# Substitutions in a minibinder against alkylmercury lyase

The starting design was a 74-residue, three-helix minibinder that lay against alkylmercury lyase from candidate division NC10, mainly through helix 3 and partly through helix 1.

Target sequence: MTRAKLSEVEDRARRYILRHFADTGRGPRIPEIQRHLQLASREDASAMLTKLHAVDLIVYDAAKASIAAAYPFSAKPTSHRVEIHNRTLHALCAIDALGIPFMLDTPAQIRSECFWCHAAVEVDVADGEIRAHRPAGLVAWYPEKDSCGCVATSRCVLINFFCTADHLAAWRDTGPGEQGTALSLDDAVEAGRMIFENLLR

Starting binder: DAELRRIFREVVQVIKEAPDENAEDAGQNKIDEVFEESGDDSEEAKRKKRILKVVVHFGLNKTRPLFISHYVLR

Predicted starting complex, target first:
Amino acid sequence: MTRAKLSEVEDRARRYILRHFADTGRGPRIPEIQRHLQLASREDASAMLTKLHAVDLIVYDAAKASIAAAYPFSAKPTSHRVEIHNRTLHALCAIDALGIPFMLDTPAQIRSECFWCHAAVEVDVADGEIRAHRPAGLVAWYPEKDSCGCVATSRCVLINFFCTADHLAAWRDTGPGEQGTALSLDDAVEAGRMIFENLLR
Amino acid sequence: DAELRRIFREVVQVIKEAPDENAEDAGQNKIDEVFEESGDDSEEAKRKKRILKVVVHFGLNKTRPLFISHYVLR
């Protein structure tokens, strides 16, 4: 897949879809997209979503005419919950979850789990800063190579939190020995911020 | 972090100029060059390098074209 090149109207569609997810927890439906973008037909709206799907910006189910995911959001529950304004949003991966407060420029409570032991992971972000987190030794894993194990979206499922470096090491010892980068929470937050903070601007 | 973002913009320019099949390698190599030429081997420099390498890989991974489109087209 080549690098995405979006027309102005396609980029407006992308931004609308993301804001709609942030506001409602779900993607907009075809009539909503048609009306917002002033498209001549429902077929034009469907073709737009098919294009965004083809360049891996959304997961679009054409048979159901529904958006299953739009990076960083999932329409379906994931283990990475982001609580904003009394709404629960679901992120596709750990870095996505950490990026959402910066993308939306709003405080958030991230509630996830350790990929090794499933203990609760909590990160509170406000005013561009980590205000609290547990556990104290929280780290994230960023794999260097793609895996064909992605079941929800384009392979984000391997970027996860671990309670400690020891839990990450234990998990790595059971796996295929793939290369990657262990990120402190501070580093993972900065990566998420850089990736997502300008996404809606 | 203004320094991190300044370096990132330089890296993105190299990525934009490279053929698509070489874009990630070009970006990763530029990151290596910037930090080698600086001669700064502090822990903060290593942290910045690590973050940039993750961000570039994330943005040019086949599953993550969204971020690069936003930065490159600005």

Along binder helix 3, R47 and R50 formed salt bridges with target D187. Binder I51, V54, V55 and F58 covered a largely nonpolar target surface including Y142, L183, A191, M194 and I195, while binder P65 and L66 reached target L57.

All structures and outcomes here come from computation, and no affinity was measured. Each step was compared with the baseline, the best design up to that point. Substitutions always refer to the binder.

## Step 1: L66R

L66, in helix 3, rested against target R14, L57, Y71 and L199. With arginine there, predicted binding was essentially unchanged, and the starting design remained the baseline. R66 only grazed target M1 and D56, suggesting that the leucine's packing was dispensable.

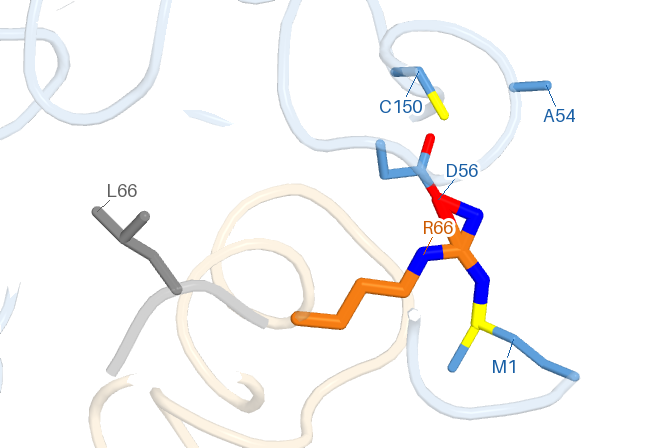
L66R near target M1 and D56, with the old binder overlaid on the new pose, the old side chain gray, the new one orange and target residues blue. Throughout, dashed lines are the polar contacts of just the one model drawn; only those that persist from model to model count as bonds in the text.

## Step 2: P19E

Loop residue P19 had no stable contact with the target. Glutamate made no appreciable difference to predicted binding and was not kept. It found no partner either, which probably explains the tolerance.

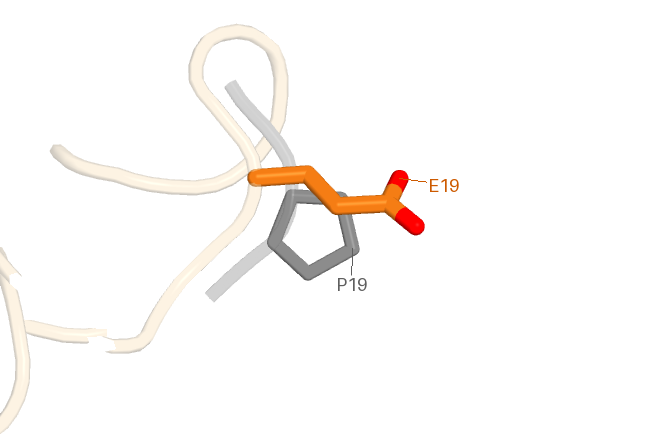
P19E, with no target residue near enough to draw.

## Step 3: V54H/V55I/R64V

In helix 3, V54 touched target Y142, T181 and L183, and V55 touched target A191, M194 and I195. R64 lay against target Y71 and paired with target D96. Predicted binding was sharply reduced, and the set was discarded. No reliable pose emerged. Crowding at the valine sites or loss of the salt bridge could be responsible, but the effects cannot be separated.

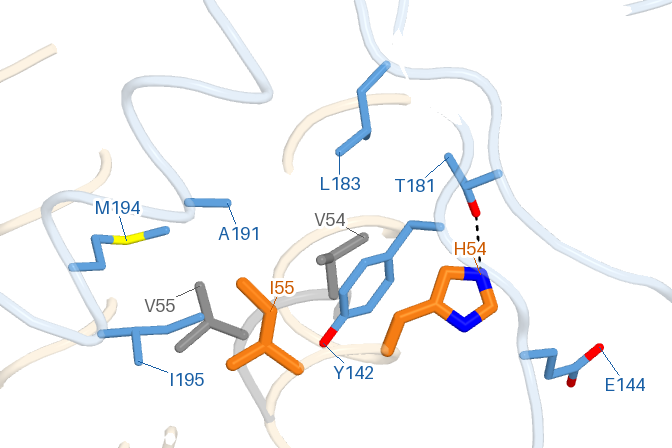
V54H/V55I beside target Y142, L183, A191, M194 and I195.

## Step 4: I51E

I51, in helix 3, sat against target D187, E190 and A191. This substitution alone greatly reduced predicted binding and was rejected. The binder could no longer be placed with confidence. Most likely, glutamate both removed nonpolar packing and brought a negative charge between acidic target side chains.

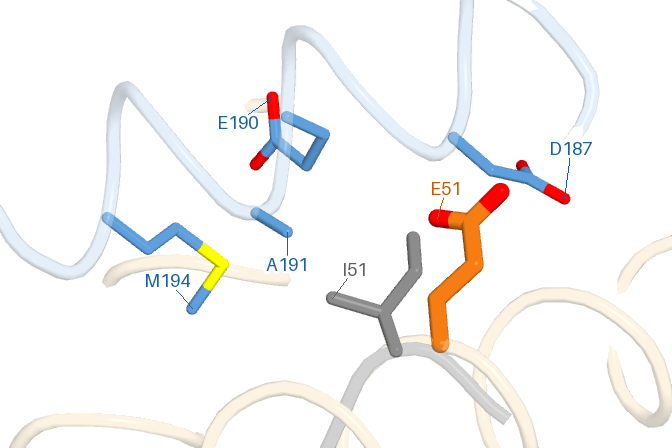
I51E among target D187, E190, A191 and M194.

## Step 5: D20R

D20, in helix 2, brushed target T2 and R3. Predicted binding stayed about level after the charge reversal, so the baseline stood. R20 leaned against target R3, suggesting that this peripheral site had little charge preference in this design.

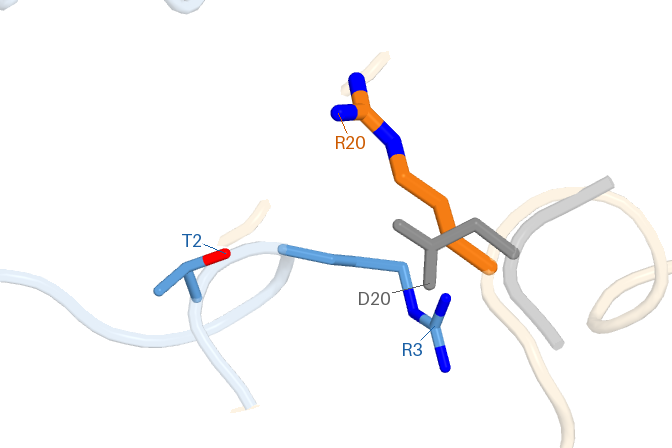
D20R next to target T2 and R3.

## Step 6: I15M/I51L/H57F

I15, in helix 1, had no regular partner, and I51 met target D187, E190 and A191. H57, in helix 3, hydrogen-bonded to target Y142 and the backbone of target E144. The combination reduced predicted binding and was dropped.

The pose shifted. M15 grazed target M1, L51 kept the same neighbors, and F57 only brushed target Y142. Phenylalanine cannot make histidine's side-chain hydrogen bonds, a plausible cause that was not tested alone.

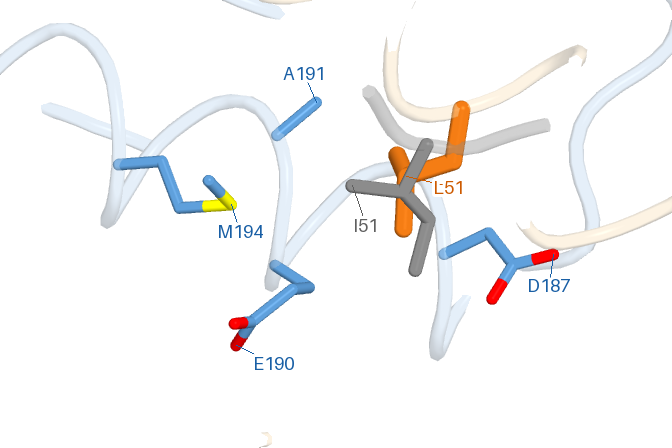
I51L against target D187, E190, A191 and M194.

## Step 7: T63L

T63, in helix 3, made only glancing contact with target Y71. Predicted binding improved, and T63L became part of the baseline. Leucine packed against target Y71 and F196, probably because its longer, nonpolar side chain covered aromatic surface that threonine could scarcely reach.

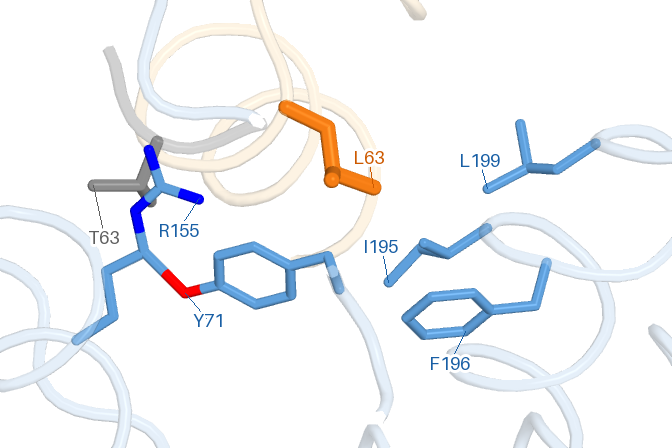
T63L near target Y71, F196 and L199, with the old binder overlaid on the new pose.

## Step 8: N61H

N61, in helix 3, lacked a lasting target contact. Histidine left predicted binding effectively unchanged and was not adopted. It skimmed target D146 and S147, apparently too lightly to matter.

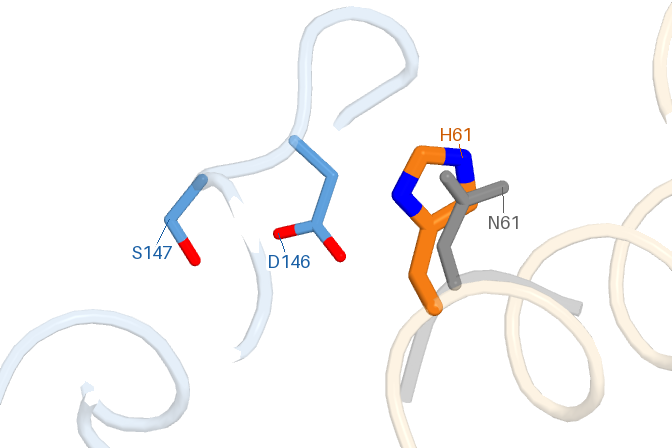
N61H beside target D146 and S147.

## Step 9: R50Q

R50 lay along target T181 and L183 and paired with target D187. Predicted binding held roughly steady with glutamine, and the baseline kept arginine. Q50 touched only target T181, so this salt bridge appeared expendable, perhaps because binder R47 also paired with that aspartate.

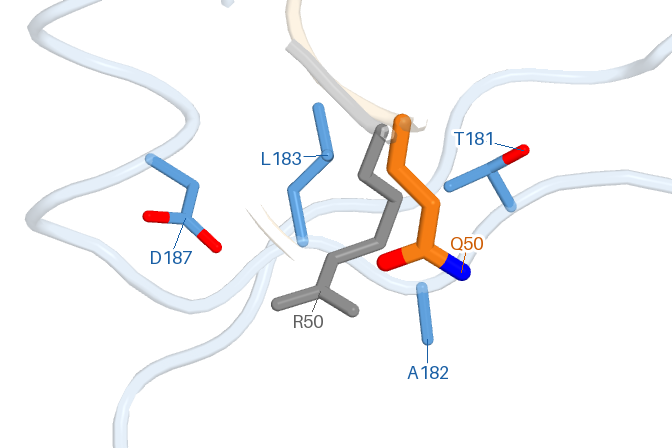
R50Q near target T181, L183 and D187.

## Step 10: R50E/L66K/I68L

Within helix 3, R50 paired with target D187, L66 touched target R14, L57 and L199, and I68 grazed target R3 and A4. Predicted binding was strongly reduced, and none was carried forward.

E50 now sat near negative target D187, K66 sat near positive target R14, and L68 had no stable contact. Since R50Q and L66R had been tolerated, like-charge repulsion is a likelier explanation than simply losing the old side chains.

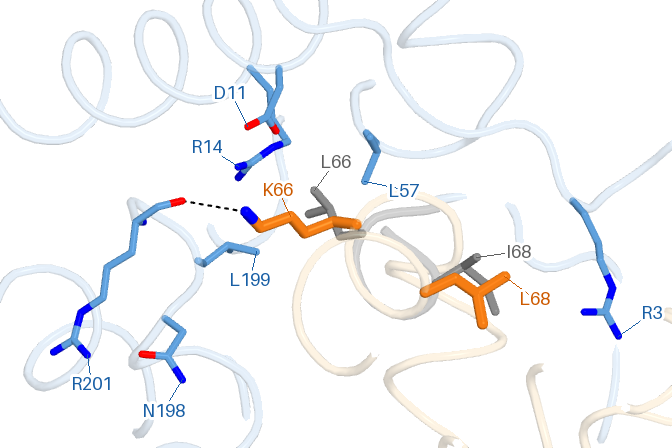
L66K/I68L with target R3, R14, L57, L199 and R201.

## Step 11: A18W/V54R/F58M

Loop residue A18 hydrogen-bonded through its backbone to target R3. V54 touched target Y142, T181 and L183, and F58 nestled among target Y71, I95, Y142, I195 and F196. The result was a large reduction in predicted binding, leaving the baseline in place. With no dependable pose, the cause is uncertain, though burying arginine or removing a well-enclosed aromatic ring could each be costly.

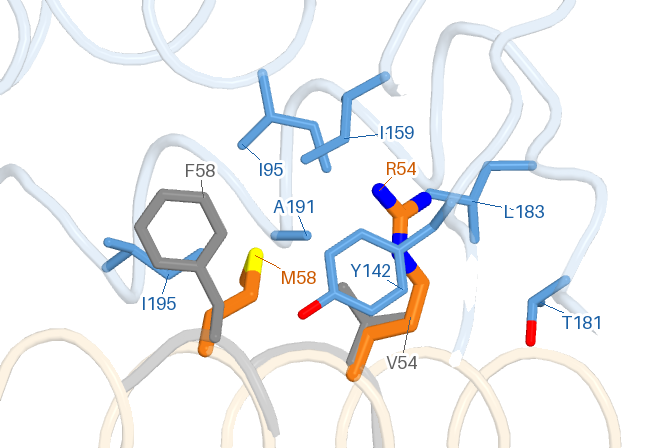
V54R/F58M overlaid on the earlier pose, near target I95, Y142, L183 and I195.

## Step 12: R5G

R5, in helix 1, paired with target E197 but also lay near positive target R193. Predicted binding was about the same with glycine, which was not retained. G5 had no stable contact, so losing an attraction and a repulsion may have balanced out.

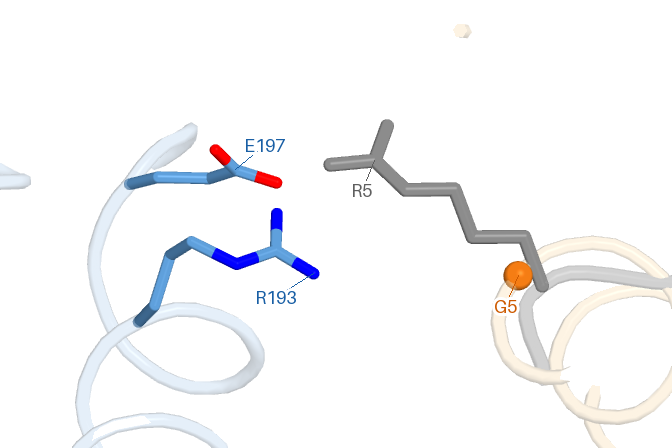
R5G opposite target R193 and E197.

## Step 13: D20R/L63P/Y71Q

In this baseline, D20 formed a salt bridge with target R3, and L63 contacted target Y71 and F196. The binder's own Y71, in the terminal loop, hydrogen-bonded to the backbone of target M194. Predicted binding was reduced, and the variant was set aside.

The binder shifted, with R20 only brushing target T2 and R3, and Q71 target N198. P63 kept target Y71 but lost F196. Proline may have disturbed the helix, although the lost polar contacts could also have contributed.

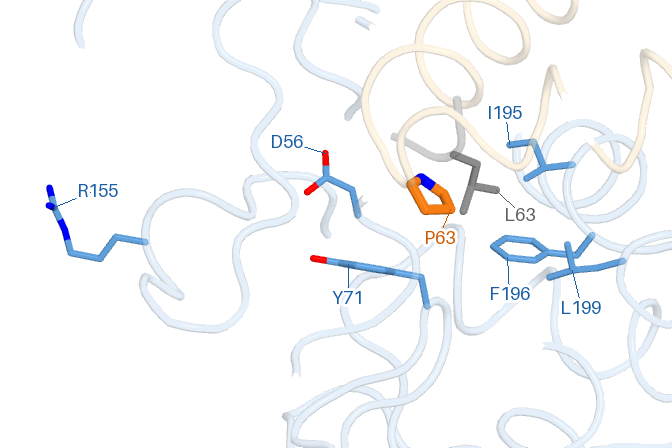
L63P near target Y71, F196 and L199.

## Step 14: K62N

K62, in helix 3, rested on target Y71, Y142 and I159. No real change in predicted binding followed, and lysine stayed. N62 contacted only target Y71, adding a hydrogen bond that may have offset the lost packing.

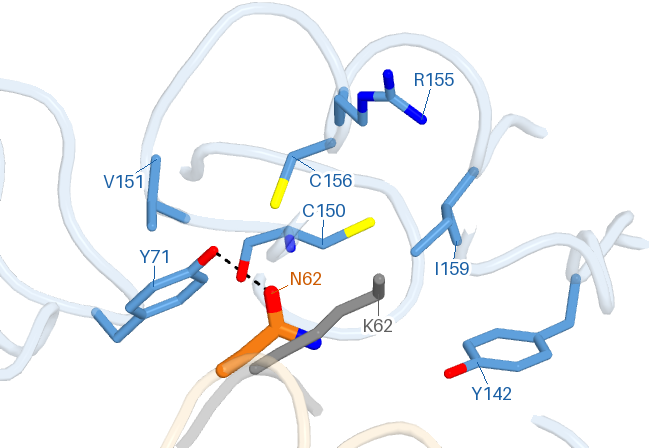
K62N with target Y71, Y142 and I159.

## Step 15: I51N/L63F/R74Y

I51 touched target D187, E190 and A191, L63 touched target Y71 and F196, and terminal R74 grazed target R201. Together the substitutions reduced predicted binding severely and were rejected.

F63 also reached target I195 and L199, and Y74 hydrogen-bonded to target E197 and N198, but N51 retained only target D187. Given I51E, a polar residue at position 51 is the leading suspect, without clearing the other substitutions.

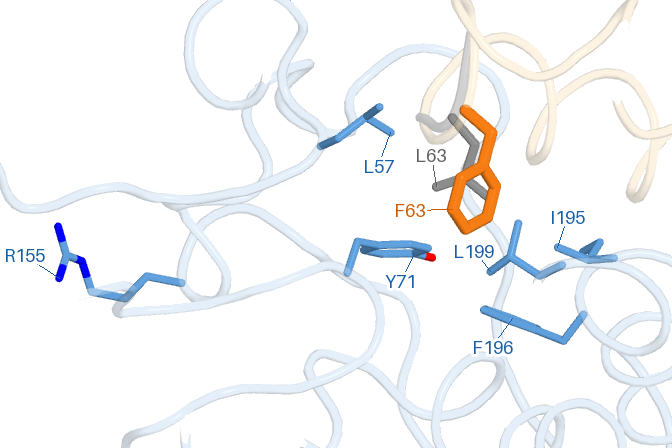
L63F among target Y71, I195, F196 and L199.

## Step 16: R47K

R47, in helix 3, formed a salt bridge with target D187. Lysine gave practically unchanged predicted binding and was not taken forward. It made the same salt bridge, so either positive side chain seemed adequate.

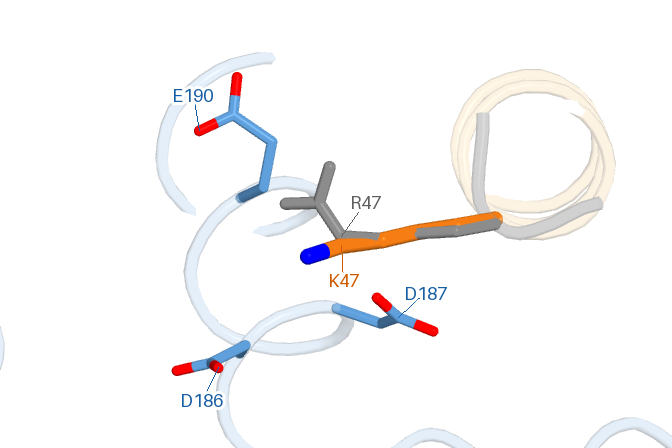
R47K beside target D186, D187 and E190.

## Step 17: R5Y/F8W/Y71V

In helix 1, R5 lay near target R193 and E197, and F8 rested on target M194. Binder Y71 hydrogen-bonded to that methionine's backbone. Predicted binding improved, and all three substitutions entered the baseline.

Y5 hydrogen-bonded to target R193, W8 had no stable contact, and V71 grazed target M194 and I195. Neighboring binder V72 gained packing and a backbone-to-backbone hydrogen bond with target M194, while binder H70 gained a hydrogen bond to target R14. These new contacts may explain the gain, since merely removing R5 had done little, but no single substitution can be credited.

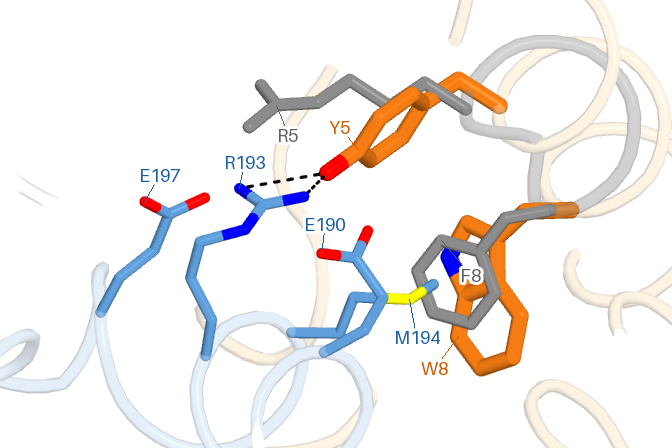
R5Y/F8W facing target E190, R193, M194 and E197.

## The resulting design and the target's preferences

The best design was R5Y/F8W/T63L/Y71V, with a confidently modelled interface and predicted binding greatly improved over the start.

Final binder: DAELYRIWREVVQVIKEAPDENAEDAGQNKIDEVFEESGDDSEEAKRKKRILKVVVHFGLNKLRPLFISHVVLR

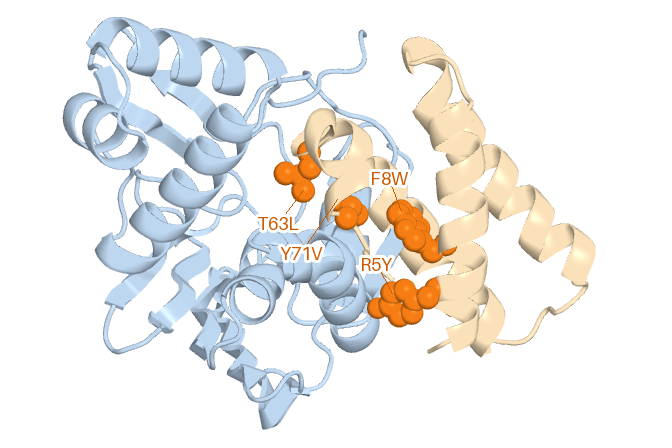
The final complex, with the target pale blue, the binder pale orange and side chains that differ from the start as orange spheres.

The predictions favor a helix with a nonpolar binding face. The clearest evidence supports isoleucine at binder position 51, beside target D187 and E190, and leucine at 63, against target Y71. Between them, compact V54 and V55, hydrogen-bonding H57 and aromatic F58 covered the region around target Y142 and I195. They look worth preserving, although they were changed only in combinations.

At the edges, the predictions favor binder Y5, W8 and V71 as a set, and they tolerated the single substitutions tried at 19, 20, 47, 50, 61, 62 and 66. They argue most directly against a negative charge at 51. More tentatively, they disfavor other polar residues there, bulky polar residues at 54, proline at 63, and like charges facing target D187 or R14.